# Substitutions in an antibody against a plasmid stabilization protein

The target was a plasmid stabilization protein from Candidatus Yanofskybacteria: MNWSVIITEKAKKSLRRIPRSDYNIISNIIDKLKLNPFLSSVQKLKADTDTWRLRTGNYRIFLKLFPNEKVVFVLNVKRRTATTY

The starting design was an antibody Fv, made of VH and VL: VH: QVQLVQSGAEVKKPGASVKVSCRASGYTSTNYFVSWVRQAPGQGLEWMGWIFVARGVKDYSQKLQGRVTMTTDTSTNTVYMELRTLQSDDTAVYYCARGRIIVGSIYYDNGMDVWGQGTTVTVSS VL: DVVMTQSPLSLPVTLGQPASISCRSSQSLVDFDGTEYLNWFQQGPGQSPRRLIYKVSNRSSGVPDRFSGSGSGTDFTLKISRVEAEDVGVYYCMQSSFGPPTFGGGTKVEIK

Backbone model:
């Protein structure tokens, strides 16, 4: 394992609202981030920021990546509604 | 040895702001985070927030959101906590405490392993 | 927020005797990684808190082996096998499994 993944208090609160059936999907993605946070599903939100978004199923996971420190912050986890996204 | 040295005691009036500093010595890395914890007279401990020193990523307690700002100066390995719109119930000793980042950890596992000496803030009319 | 309840609030002890402090959480502290982030701190009179135990049962560096932590789920215990004079002060449990981190109300340990 090369990277530290730090889950903020806001993100932990959001993760606890997720249906239990989806919890393993999110947990597996977090485990993959420990190995390599530059997954193919990860997009930089703005070119001049360190903020990224990861898409997985109905979820969007917002990250900050700091390669020099080998640290990933999970800032928030949001679920998209079926009617709008 | 790692030490956290805080700025001195402050006396403030209601409505004012206070800015407390916390400087790490004996450790040159900024790859750690600092939590702020306060303790009202005769009371227990209350977590206020944390900041990642190297990059300034922060998370505040919901109770204090909007009144607290934490910043860093990495050139001096110093963290600042500013609390605005002070009220009498903000009278407390304010501590900074270090948390280390463990490579490969989902969460920090040594939270608050080193504490500053505390800064007394008194808010009185 | 997770409420941490400590008992007793005050614990008068005799030198050389064992002491036990209870901490209960309002919900299980098992985090999504299977770890329980339960910590114990000691605050001597007029002093800053000092961490004793992290992750339920791990002693911090420099903490004497007379201190031990145990428990799981919602029930946690700090034990001092033989109380010494320097063990006076207020003991706090703290959880950081769920945001925000929250402390117990404290247990004041005094020598009788």
């Amino acid at each position: 394992m090369n990277w530290s993944v730090i889950i903020t208090e806001k993100a932990k609160k959001s993760l606890r609202r997720i249906p239990r059936s989806d919890y393993n999907i999110i947990s597996n993605i977090i485990d993959k981030l420990k190995l390599n946070p530059f997954l193919s599903s990860v997009q930089k939100l703005k070119a001049d920021t360190d903020t990224w978004r990861l898409r997985t199923g109905n979820y969007r996971i917002f990250l900050k990546l700091f390669p020099n420190e080998k640290v990933v912050f999970v800032l928030n986890v949001k679920r998209r509604t079926a009617t709008t996204y | 040895q790692v030490q956290l040295v805080q700025s001195g005691a402050e006396v403030k009036k209601p409505g004012a702001s206070v800015k407390v500093s916390c400087r790490a010595s004996g450790y040159t890395s900024t790859n750690y985070f600092v939590s702020w914890v306060r303790q009202a007279p005769g009371q227990g401990l209350e977590w206020m927030g944390w900041i990642f020193v190297a990059r300034g990523v922060k998370d505040y307690s919901q109770k204090l959101q909007g009144r607290v700002t934490m910043t860093t100066d990495t050139s001096t390995n110093t963290v600042y906590m500013e609390l605005r719109t002070l009220q009498s119930d903000d009278t407390a000793v304010y501590y900074c405490a270090r948390g280390r980042i463990i490579v490969g950890s989902i969460y920090y596992d040594n939270g608050m392993d080193v504490w500053g000496q505390g800064t007394t803030v008194t808010v009185s009319s | 927020d997770v409420v941490m309840t400590q008992s007793p609030l005050s614990l008068p002890v005799t030198l050389g005797q064992p002491a036990s402090i209870s901490c209960r959480s309002s919900q299980s502290l098992v985090d999504f990684d299977g770890t329980e982030y339960l910590n114990w701190f000691q605050q001597g009179p007029g002093q800053s808190p000092r961490r004793l135990i992290y992750k339920v049962s791990n002693r911090s560096s420099g903490v004497p082996d007379r201190f031990s932590g145990s428990g799981s789920g919602t029930d946690f215990t700090l034990k001092i096998s033989r109380v010494e004079a320097e063990d006076v002060g207020v003991y706090y449990c703290m959880q950081s499994s769920f945001g925000p981190p929250t402390f117990g109300g404290g247990t004041k340990v005094e020598i009788k």

All structures and binding effects here were computed, not measured, and could be mistaken. Numbering is sequential along each chain, and antibody residues are marked VH or VL.

At the start, VH W50, F52 and V57 in CDR-H2 covered the target's strand surface around F66 and F73, while VH R55 formed a salt bridge with target E69. CDR-H3 made backbone hydrogen bonds to target S4 and V5. The light chain faced the helices, where VL D31 paired with target K12 and R16, and VL F32 lay against target Y23 and nearby I7.

1. After VL D31V in CDR-L1, the antibody was predicted to bind far more tightly. The aspartate's salt bridges to target K12 and R16 disappeared, and valine only grazed target Y23. Elsewhere, VH W47 and W50 gained contacts with target E9, and VH Y107 with target I6. The local contacts did not explain the gain, but the antibody may have settled into a better position overall. This mutant became the working design.

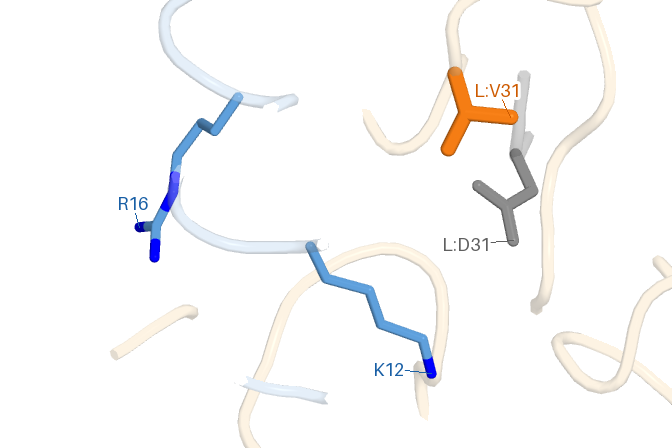
VL D31V beside target K12 and R16, with the old side chain gray, the new one orange and target residues blue. These views use one predicted model apiece and draw its polar contacts as dashes; the description keeps to bonds found in a majority of the models.

2. Consider VH F33V and G104L with VL F98I and G99D, which greatly worsened predicted binding. Previously, VH F33 had touched target I6 and F73, VH G104 had hydrogen-bonded to target S4, and VL F98 had rested on target R16. The mutant could not be placed reliably, so its contacts were unknown. Lost aromatic surface, crowding at the former glycines or an acid near target E9 could each have contributed. It was discarded.

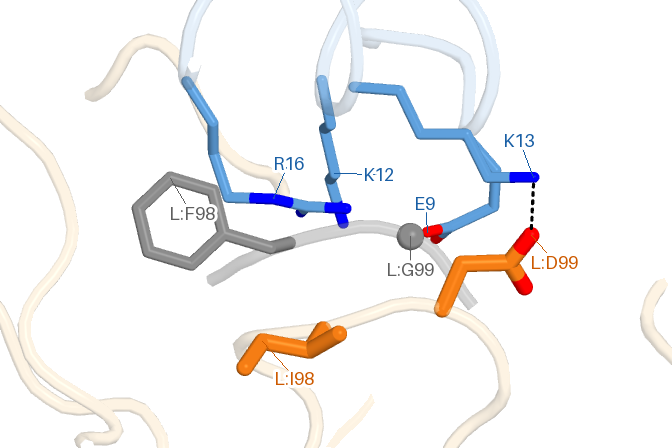
VL G99D and F98I with target E9, K12, K13 and R16.

3. When VH V57F and Y107H were introduced, the modelled complex was tighter. Valine at VH 57 had reached target F66 and F73, whereas phenylalanine also reached T8, K64 and L75, plausibly because a broad ring covers more of this strand surface. In CDR-H3, histidine kept the tyrosine's contact with target I6, and its backbone paired with that of target V5 and I7. Either substitution could have helped, and both were carried forward.

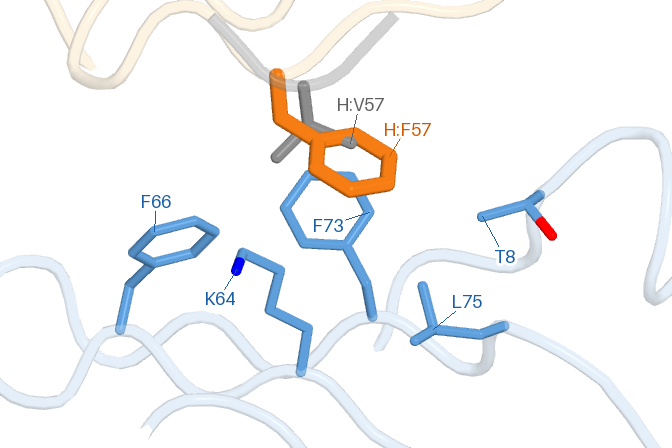
VH V57F with target T8, K64, F66, F73 and L75.

4. After VH I106V and Y108V in CDR-H3, the antibody was expected to bind about as before. VH 106 stayed against target I30 and exchanged I7 for K34. VH 108 lost target I7 and L15 but kept its packing and backbone hydrogen bond with K12. New light-chain contacts with target R16 and Y23 may have offset the smaller side chains. The working design was unchanged.

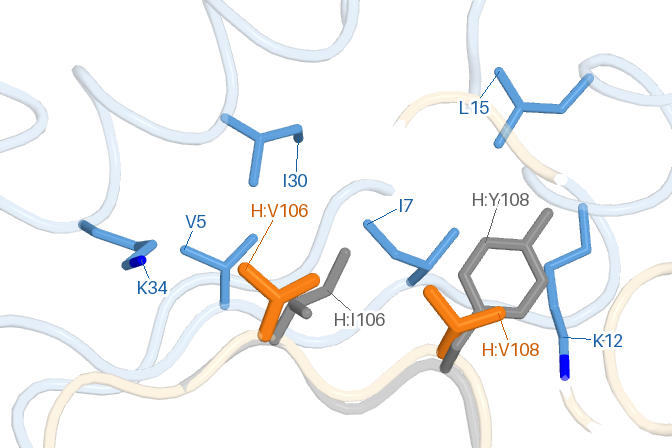
VH I106V and Y108V with target V5, I7, K12, L15, I30 and K34.

5. Consider VH N31Y, W50L and F57T with VL Q27L, which reduced predicted affinity. Leucine at VH 50 could not make tryptophan's hydrogen bond to target E9 and also lost F73, while threonine at VH 57 made no lasting contact. VH Y31 lay against target E69 and VL L27 against target R16, but this apparently did not repay the loss of aromatic cover from CDR-H2. None was kept.

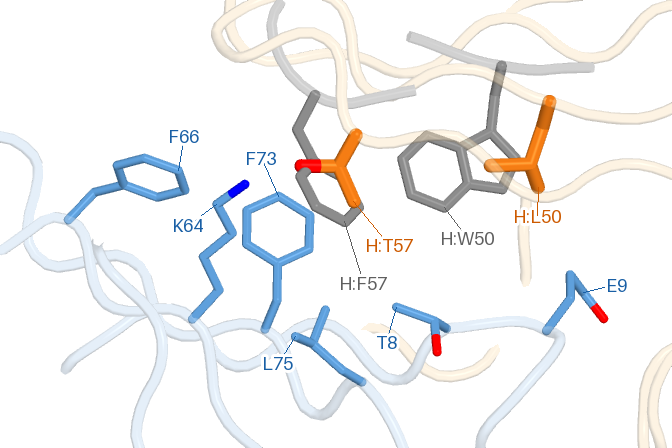
VH F57T and W50L with target T8, E9, K64, F66, F73 and L75.

6. When VH Y108V was introduced alone, the computed strength of the complex was much the same. Valine again gave up target I7 and L15 while preserving the backbone hydrogen bond to K12. Meanwhile, VL F32 picked up target I7 and VL S28 bonded to target R20. The tyrosine ring therefore seemed dispensable, although the substitution was not adopted from this mutant.

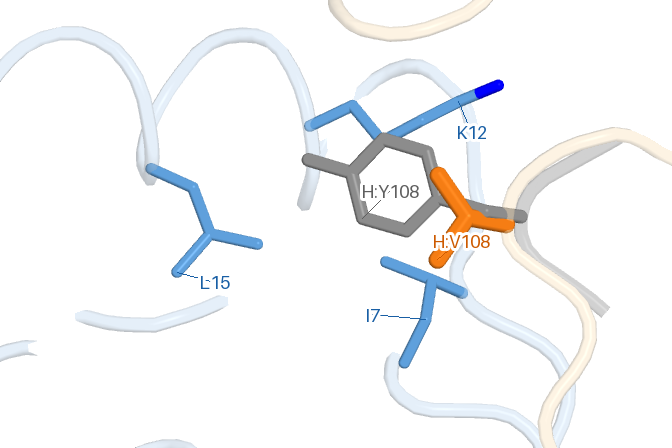
VH Y108V with target I7, K12 and L15.

7. After VH I101F, S105E and Y108V with VL E36D, the antibody was predicted to bind more tightly. Phenylalanine at VH 101 settled on target S4 and I6, where isoleucine had made only glancing contact. Glutamate at VH 105 kept the backbone pairing with target V5 and added a salt bridge to K34. VH V108 still bonded to target K12, and VL 36 had no persistent contact before or after. The new ring and charge pair were the likeliest contributors, though neither was tested alone. All four entered the working design.

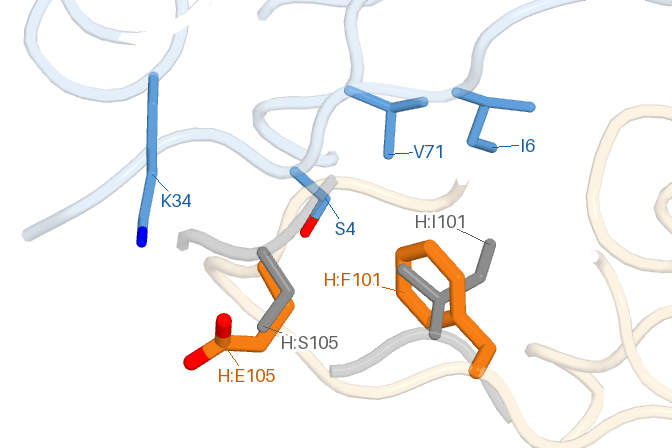
VH S105E and I101F with target S4, I6, K34 and V71.

8. Consider VH W50N, D59K and I106W with VL F32E, which sharply lowered predicted affinity. VH W50 and D59 had held target E9, VH I106 had fitted against target V5, I30 and K34, and VL F32 had covered a largely hydrophobic patch on the helices. No dependable structure emerged to show the cause, but placing a charge on that patch or a bulky ring at VH 106 could have been costly. The mutant was dropped.

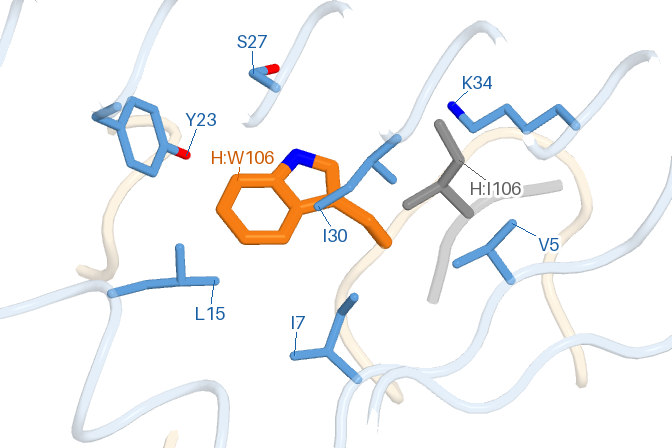
VH I106W with target V5, I7, L15, Y23, S27, I30 and K34.

9. When VL S28A was introduced in CDR-L1, the modelled complex was about as tight as before. Removing the hydroxyl ended a hydrogen bond to target R20, while VL F32 gained contact with target I7. The bond may have been worth little, as is common where water can take a partner's place. Serine stayed.

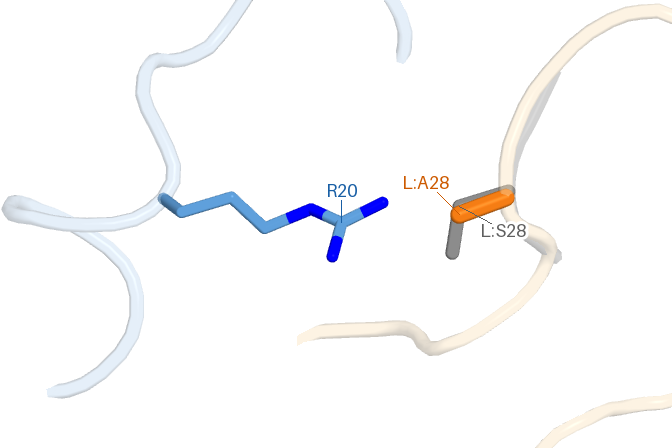
VL S28A with target R20.

10. After VH I106T and H107Y with VL V30L and F32I, the antibody was expected to bind far more loosely. VL F32 had spanned target L15, Y23, I26, S27 and I30, but isoleucine reached only Y23 and I26. VL 30 also lost its backbone bond to target Y23. VH T106 hydrogen-bonded to target K34 and VH Y107 kept histidine's contacts, so suspicion fell mainly on the reduced coverage of the helices. The working design stood.

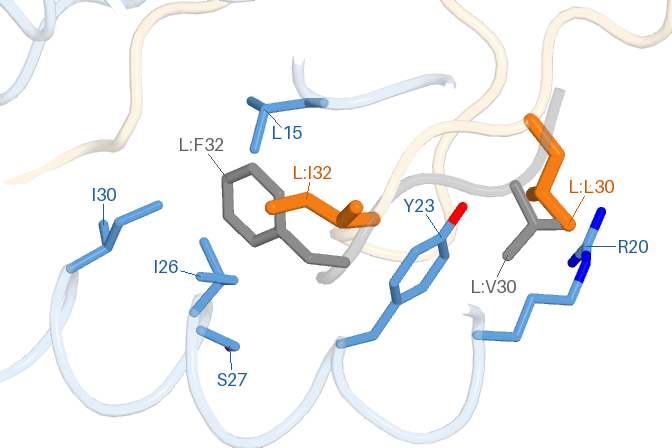
VL F32I and V30L with target L15, R20, Y23, I26, S27 and I30.

11. Consider VH F52Y and F101N, which weakened predicted binding. Tyrosine at VH 52 kept target F73 but lost I6, and the small, polar asparagine at VH 101 let go of target S4 and I6. VH W50 also came away from target I6. Uncovering that hydrophobic side chain was a plausible cause, though the two substitutions could not be judged separately. Neither was retained.

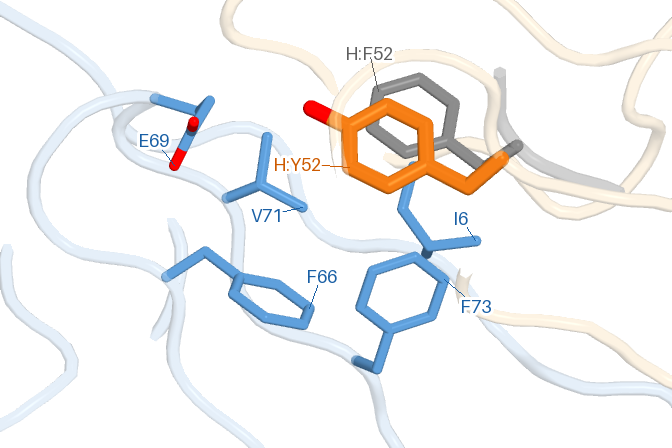
VH F52Y with target I6, F66, E69, V71 and F73.

12. When VL G99E was introduced in CDR-L3, the computed complex was far weaker. Glycine had only brushed target E9, K12 and K13. Glutamate pressed against target E9, and VH W50 lost both its packing and its hydrogen bond there. Added bulk, repulsion between the acids or both probably disturbed this site, a reading that also fitted the earlier mutant containing VL G99D. Glycine remained.

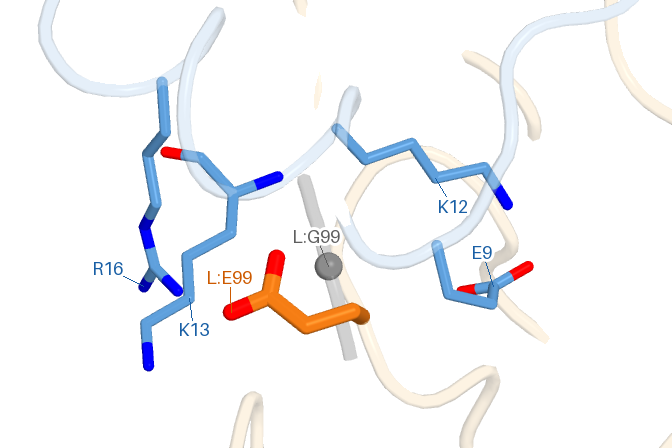
VL G99E with target E9, K12, K13 and R16.

13. After VH F57L, I102L and G104A with VL S28N, the antibody was predicted to bind much more loosely. Leucine at VH 57 held only target F73, giving up T8, K64 and L75. VH A104 lost the backbone bond to target S4, and VH L102 lost a faint contact there. VL N28 still engaged target R20. The damage therefore seemed to lie along the target's strands, and the mutant was set aside.

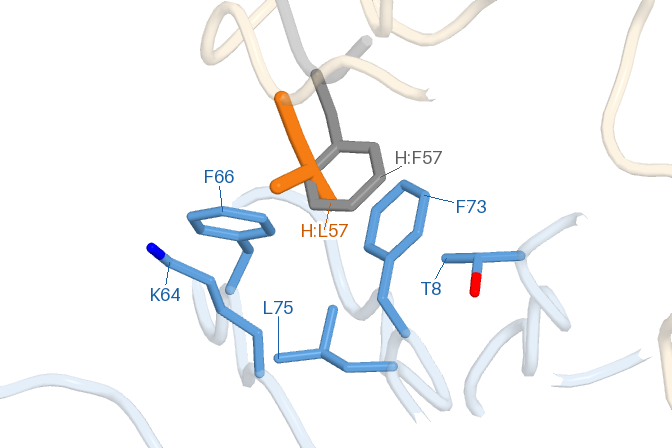
VH F57L with target T8, K64, F66, F73 and L75.

14. Consider VH H107Y and V108F with VL S96G and F98H, which worsened modelled binding. The backbone bonds at VH 107, VH 108 and VL 96 survived, and VH F108 added packing against target I7 and K12. However, the more polar histidine at VL 98 kept target R16 without L15, and VH E105 lost its salt bridge to target K34. Such losses may have outweighed the added packing. Nothing was carried forward.

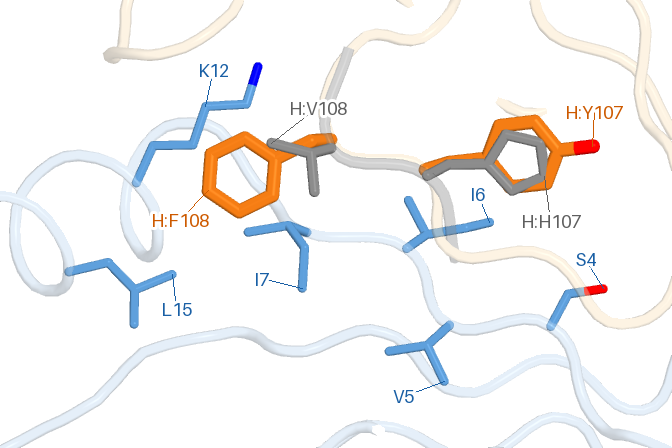
VH H107Y and V108F with target S4, V5, I6, I7, K12 and L15.

15. When VH D59S and G104P were introduced, the predicted complex was far weaker. VH D59 had bonded to the backbone of target E9, and the backbone of VH G104 to target S4. The mutant had no trustworthy placement from which to read new contacts. Proline restricts backbone shape and lacks an amide hydrogen, so it may have distorted CDR-H3, although losing the aspartate could also have mattered. Both were rejected.

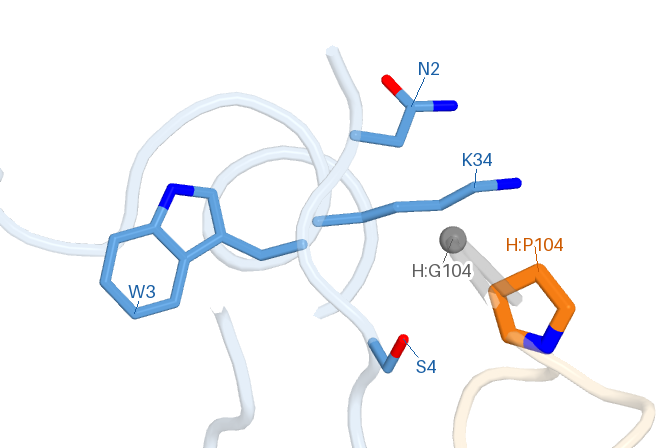
VH G104P, laid onto the working design's pose, with target N2, W3, S4 and K34.

The best design overall was mutant 7, which carried VH V57F, I101F, S105E, Y107H and Y108V with VL D31V and E36D. Its interface was modelled with confidence, and it was predicted to bind far better than the starting antibody.

Its sequence was: VH: QVQLVQSGAEVKKPGASVKVSCRASGYTSTNYFVSWVRQAPGQGLEWMGWIFVARGFKDYSQKLQGRVTMTTDTSTNTVYMELRTLQSDDTAVYYCARGRFIVGEIHVDNGMDVWGQGTTVTVSS VL: DVVMTQSPLSLPVTLGQPASISCRSSQSLVVFDGTDYLNWFQQGPGQSPRRLIYKVSNRSSGVPDRFSGSGSGTDFTLKISRVEAEDVGVYYCMQSSFGPPTFGGGTKVEIK

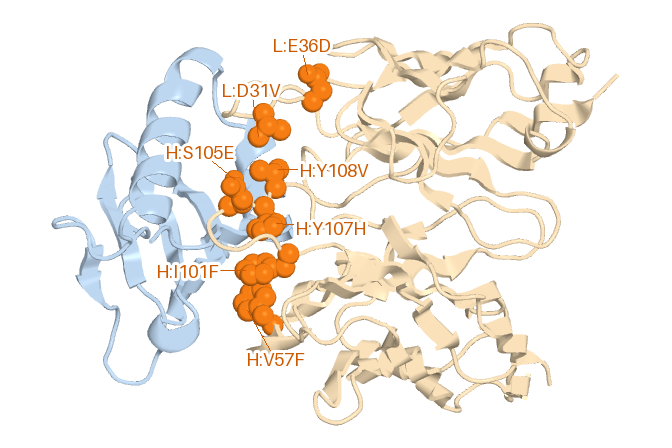
The whole final complex, with the target pale blue, the antibody pale orange and side chains that differ from the start as orange spheres.

The predictions favored aromatic cover on two target surfaces. On the strands, VH W50, F52, F57 and F101 surrounded target I6 and F73. On the helices, VL F32 spread from target L15 to I30, with VL F98 against target L15 and R16. Between them, CDR-H3 paired its backbone with target S4, V5 and I7, and the favored loop had glycine at VH 104, glutamate at VH 105 facing target K34, an aliphatic side chain at VH 106 and histidine at VH 107. Most of these preferences were inferred from grouped substitutions.

Single substitutions gave firmer guidance: the predictions favored valine over aspartate at VL 31, despite the lost salt bridges, and glycine over glutamate at VL 99, while tolerating smaller side chains at VH 108 and VL 28. They argued against putting an acid at VL 99 beside target E9 and, less directly, against replacing VH G104 or exchanging the main aromatic rings for smaller or more polar groups.